# A Minibinder for Arabidopsis Apoptosis Inhibitory 5

Target sequence, Apoptosis inhibitory 5 from Arabidopsis (possibly a single domain): MVDQYSEDANHMEKLKEFDKRLRESKDKSHGVLYDNDLSLKLQNLQDYEGIIEFSKMSIETKELGVDLIPQYFQFYASHSNQAFDAYNDIIEAVDVNITVRVQAIRNLPLFCKDASEFVSKIIDVLVQCLDIDQQE

Starting binder, 76 residues: SEESEEEKFDRLEKILKKLVKKLKESAGSGKGRWARFVAADEDDDDDDEDVIEILLEDIQDSFQEVIEEAKEKAEE

All structures and binding effects described here were computed, and none was measured.

The site on the target was a largely nonpolar helical surface that included I98, V102, I105, P109, V119, I123, L126 and L130. Target R106 added a positive charge, and loops at 113–116 and 131–136 offered polar side chains and exposed backbone. The binder met the site with helices 1 and 3 and with the loop and helix 2 between them. Each candidate was made from, and compared with, the best design so far, called the reference.

## The central surface and its borders

With L16Y in helix 1, the binder was predicted to bind the target worse. L16 had made no steady target contact, and the candidate could not be placed with confidence, so contacts offered no explanation. The starting design remained the reference.

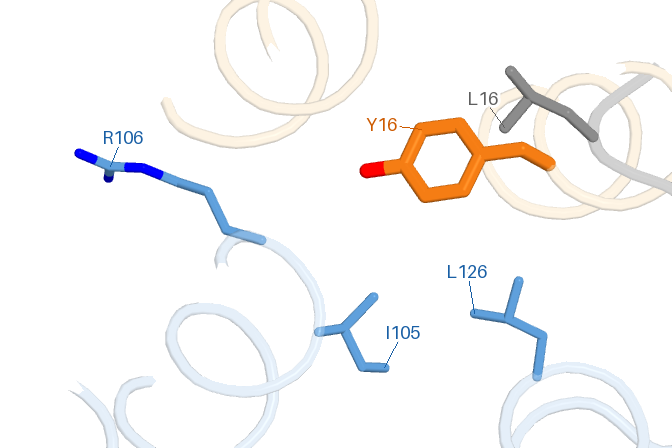
L16Y near target I105, R106 and L126, with the old side chain gray, the new one orange and target residues blue. The close-ups each come from a single predicted structure, whose polar contacts are dashed; the discussion ignores those that don't recur across predictions.

The L55Q edit in helix 3 seemed to help predicted binding, and it was carried forward. Glutamine lay against target V102 as leucine had. Elsewhere, binder R33 gained contact with target I132 and D133, while binder W34 left target L130. An amide may have suited a partly exposed position, but the unchanged local contact did not establish a cause.

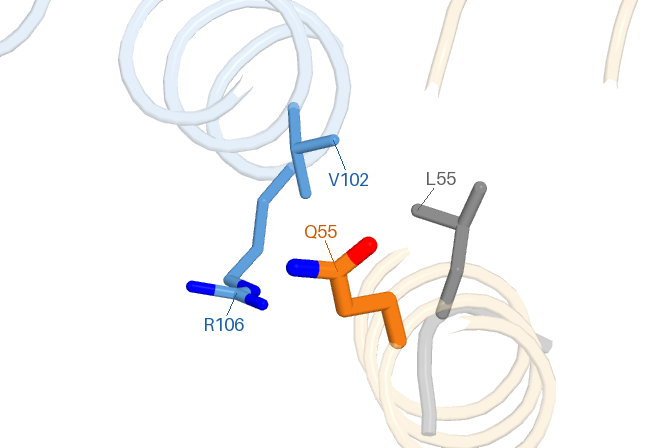
L55Q beside target V102 and R106.

Relative to the reference, R11K with R33M made the modelled interaction neither stronger nor weaker. In helix 1, K11 still touched target I123 but lacked arginine's hydrogen bond to target S120. In the binder's loop, M33 exchanged target I132 for I98 and added a backbone hydrogen bond to target D133. Gains and losses may have cancelled, and neither edit was kept.

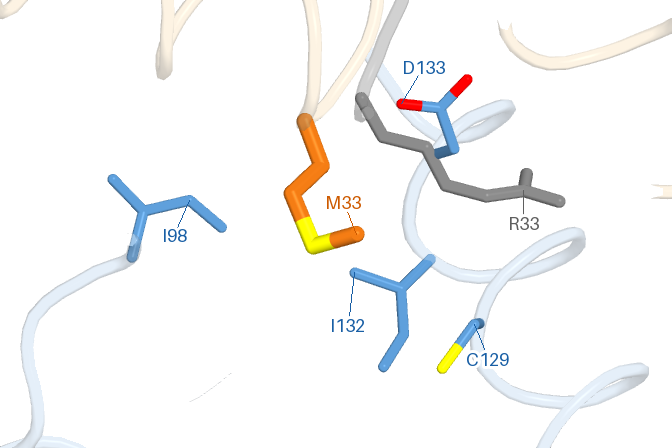
R33M among target I98, C129, I132 and D133, with the old binder laid onto the new pose.

## The target loops along helix 1

Predicted affinity improved after F9Y and L16Y, and both entered the reference. Y9 preserved the phenylalanine's contacts with target C112, S116 and V119 and added a hydrogen bond to the C112 backbone. Tyrosine suits such a boundary, where its ring can cover nonpolar atoms while its hydroxyl finds a polar partner. Binder Y16 only grazed target L126. Since L16Y alone had fared worse, F9Y was the likelier contributor, although it was never isolated and the earlier candidate had lacked Q55.

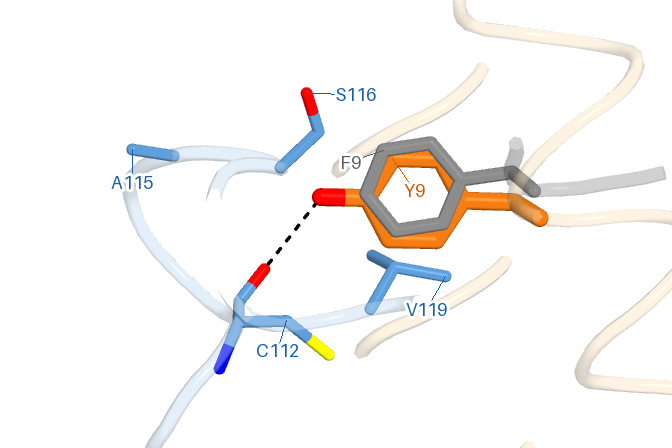
F9Y beside target C112, A115, S116 and V119.

The modelled grip of the candidate with L19F and K73R tightened. Binder L19 had touched target I105, C129 and L130; the larger ring kept I105 and L130, left C129, and reached L126 and I132. Near the end of helix 3, K73 had only brushed target K113 and D114, whereas R73 hydrogen-bonded to the K113 backbone and rested against D114. Fuller nonpolar packing, the new polar anchor or both could have accounted for the gain. Both edits were carried forward.

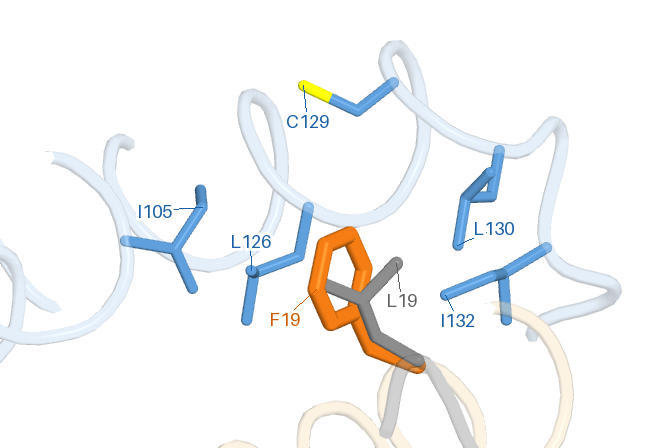
L19F among target I105, L126, C129, L130 and I132.

## Helix 3 and the binder's loop

When S62L was made in helix 3, predicted binding went down, and the edit was dropped. Serine had nestled against target R106 and hydrogen-bonded to its backbone. Leucine, whose side chain cannot make that bond, touched target P109 and L110 instead. The new nonpolar contact apparently did not repay the loss of a small, well-placed hydroxyl.

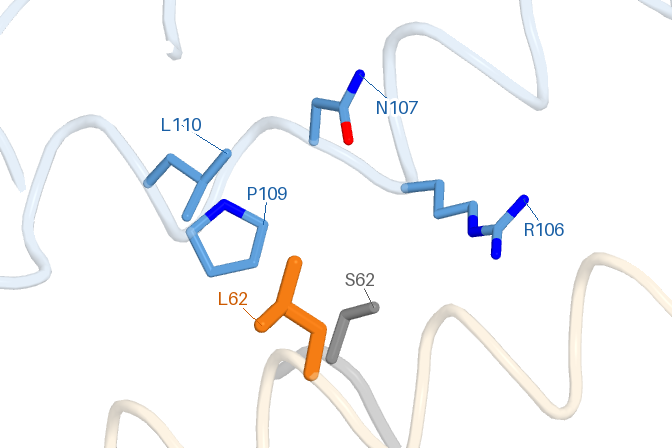
S62L near target R106, N107, P109 and L110.

With W34M and V66A, the binder was expected to bind worse, so the reference stood. In the loop, W34 had spanned target I98, R101 and L130, while methionine reached only C129 and L130. In helix 3, V66 had covered target P109, C112 and K113, of which alanine retained P109. Both edits removed bulk from the interface, and either could have caused the decline.

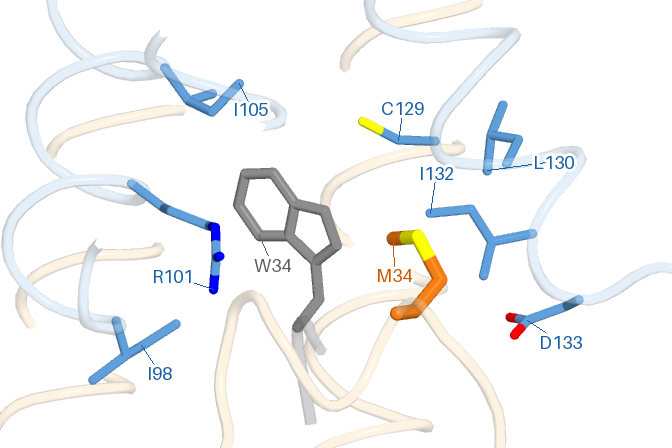
W34M with target I98, R101, C129, L130 and their neighbours.

The I59Q edit seemed to hurt predicted binding severely and was discarded. I59, in helix 3, had lain against target I105 and R106, but glutamine held only R106. The pose shifted, and binder K8 and R11 lost their hydrogen bonds to target S116 and S120. Nonpolar contact with I105 probably helped seat the whole binder, in contrast to position 55, a turn away, where glutamine had been favored.

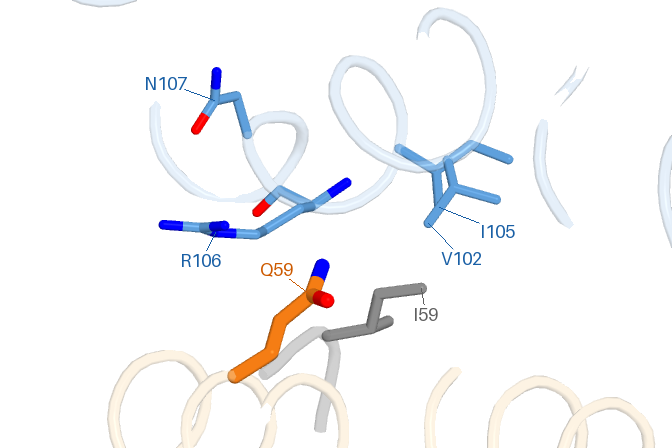
I59Q beside target V102, I105, R106 and N107.

## The rim around target L130, R106 and S116

Relative to the reference, L23R made the computed interaction far weaker and was not kept. L23, late in helix 1, had rested on target L130. No reliable pose emerged for the candidate, so the cost of placing a charge against that leucine was only a plausible explanation.

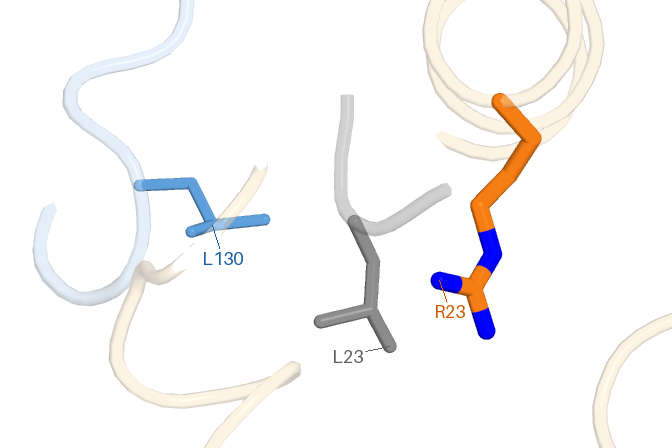
L23R near target L130, with the candidate laid onto the earlier design's pose.

Predicted affinity was greatly reduced after L23W and S62L, and neither was retained. Binder position 23 moved from target L130 to V102, and L62 again gave up the backbone bond to target R106 while touching P109. The decline exceeded that of S62L alone, suggesting that the bulky tryptophan added a penalty of its own.

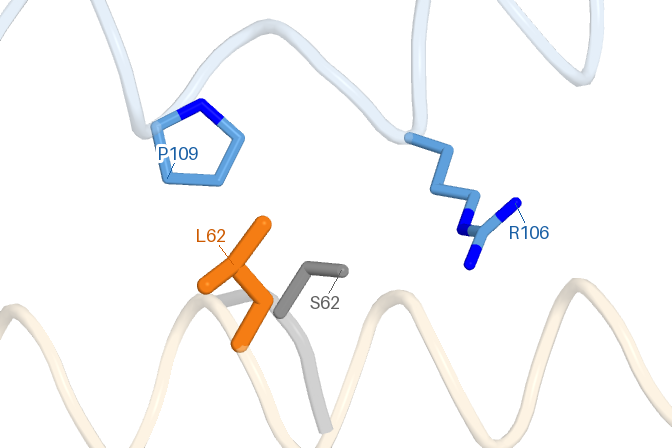
S62L beside target R106 and P109.

The computed grip of the candidate with K8F and Y9E loosened sharply, leaving the reference in place. Binder K8 had hydrogen-bonded to target S116, and binder Y9 had combined ring packing with bonds to the backbone of target C112 and A115. The edits removed both the amine and that ring, but without a trustworthy pose the new contacts were unknown, and the two effects could not be separated.

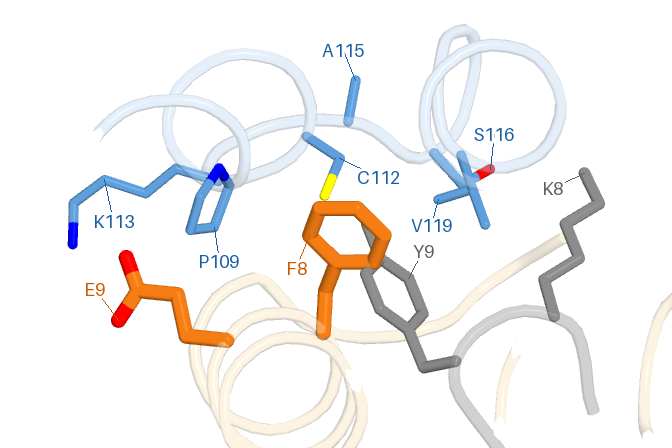
Y9E and K8F near target C112, A115, S116 and V119, with the candidate laid onto the earlier design's pose.

When K22R was made in helix 1, predicted binding stayed about the same, and lysine was retained. Arginine reproduced its hydrogen bonds to the backbone of target L130 and D131, as well as its packing against L130. Either long, positively charged donor appeared to suit this stretch of exposed backbone.

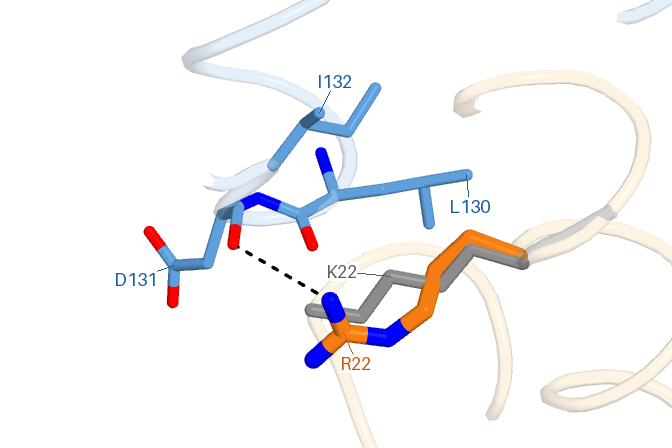
K22R beside target L130, D131 and I132.

With K22I and S62E, the binder was predicted to bind far worse, and both edits were dropped. I22 still touched target L130 but lost the backbone bonds that lysine and arginine had shared. E62 replaced serine's backbone bond to target R106 with a salt bridge to the same residue, while binder I59 and F63 parted from target I105 and L108, respectively. The new charge pair evidently did not offset these losses, though neither edit was tested alone.

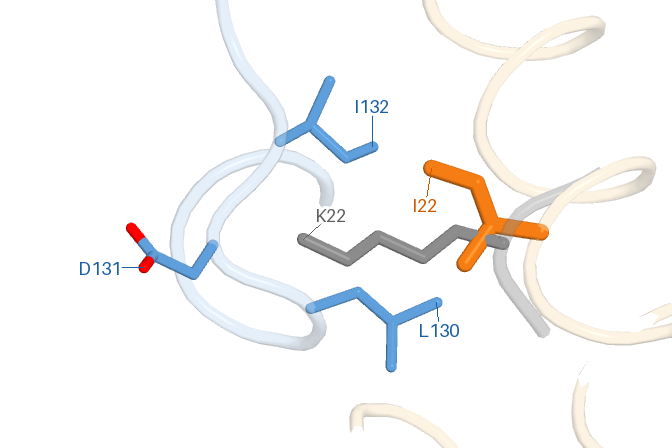
K22I beside target L130, D131 and I132.

The pairing of F37V with S62L seemed to hurt predicted binding and was set aside. In helix 2, valine maintained phenylalanine's contact with target I98, while L62 once more traded target R106 for P109 and L110. The outcome resembled that of S62L alone, so there was no clear sign of a further cost from F37V.

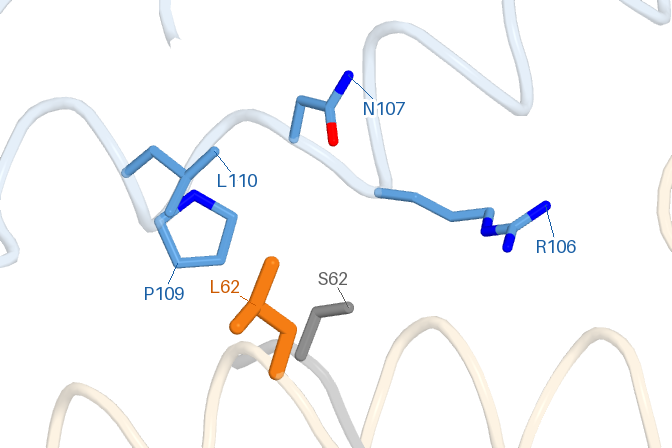
S62L among target R106, N107, P109 and L110.

## The middle of helix 1 against target I123

Relative to the reference, I15V left the modelled interaction about as strong, and isoleucine stayed. Valine preserved the contacts with target I123 and L126 and lost the one with Q134. The nonpolar contacts therefore seemed to matter more here than the reach to the target's loop.

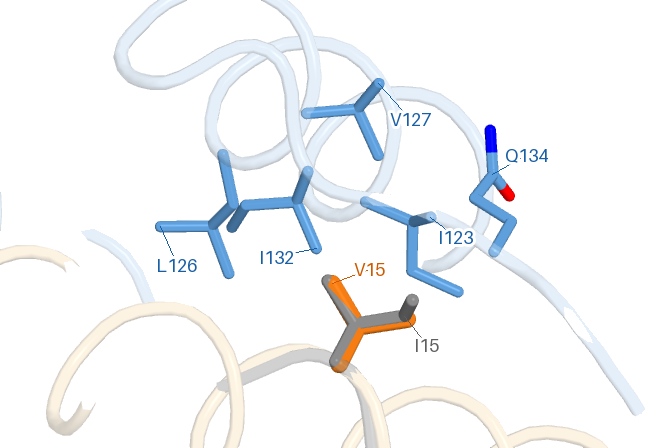
I15V near target I123, L126, V127, I132 and Q134.

Predicted affinity fell steeply after L12I, which was rejected. Binder L12 had touched target I123, and isoleucine added V119 and I122. Farther along the helix, however, binder I15 left target Q134, and binder K18 and K22 lost their bonds to the backbone of target D133 and L130. Branching close to the main chain may have nudged the helix, although the same losses had accompanied the smaller decline with W34M and V66A and did not explain the size of this one.

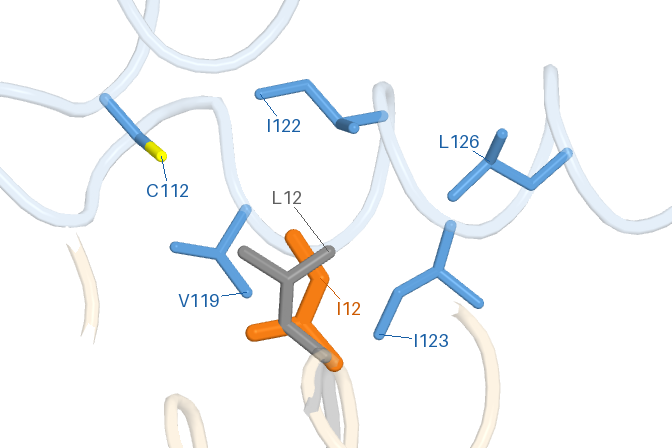
L12I among target C112, V119, I122, I123 and L126.

The predicted grip of the candidate with L12F and I15L loosened greatly, and neither edit was adopted. Both original side chains had met target I123, with binder I15 also reaching target L126 and Q134. The candidate had no dependable pose. Both replacements were nonpolar, so a mismatch of shape was plausible, but it could not be assigned to either one.

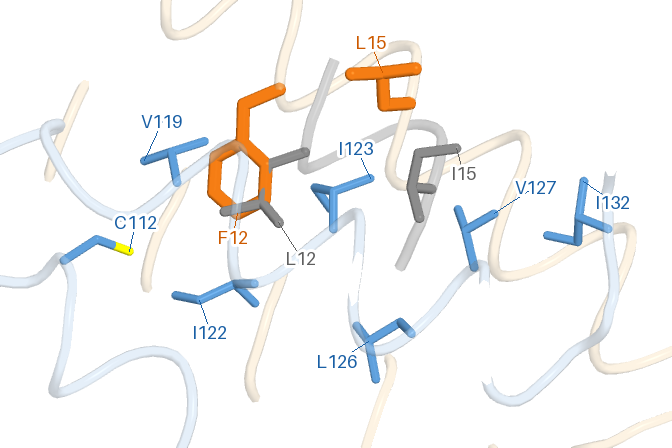
L12F and I15L near target V119, I122, I123 and L126, with the candidate laid onto the earlier design's pose.

## The interface as a whole

The best design carried F9Y, L16Y, L19F, L55Q and K73R. It was predicted to bind far better than the starting design, and its interface was modelled with confidence.

Final binder: SEESEEEKYDRLEKIYKKFVKKLKESAGSGKGRWARFVAADEDDDDDDEDVIEIQLEDIQDSFQEVIEEAKERAEE

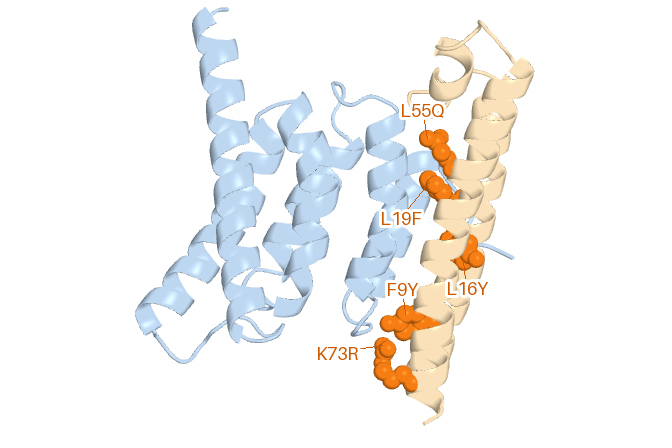
The final complex, with the target pale blue, the binder pale orange and the side chains that differ from the start as orange spheres.

The predictions favored a closely fitted nonpolar centre: binder L12 and either isoleucine or valine at 15 against target I123, binder F19 and I59 against target I105, and binder L23 against target L130. Binder W34, F63 and V66 extended that surface.

Around it, they favored side chains that donated hydrogen bonds to the target's backbone, notably lysine or arginine at binder position 22 and serine at 62. Binder Y9 and R73 fitted the same pattern, although they, like F19, arrived in paired edits. Position 55 did better with glutamine than with leucine.

The predictions argued against glutamine at 59, arginine and probably tryptophan at 23, leucine at 62, and even the isomeric swap to isoleucine at 12. Paired edits that trimmed W34 and V66 or replaced K8 and Y9 were also disfavored. Added nonpolar contact or a new salt bridge did not improve predicted binding in candidates that gave up the backbone hydrogen bonds at the rim.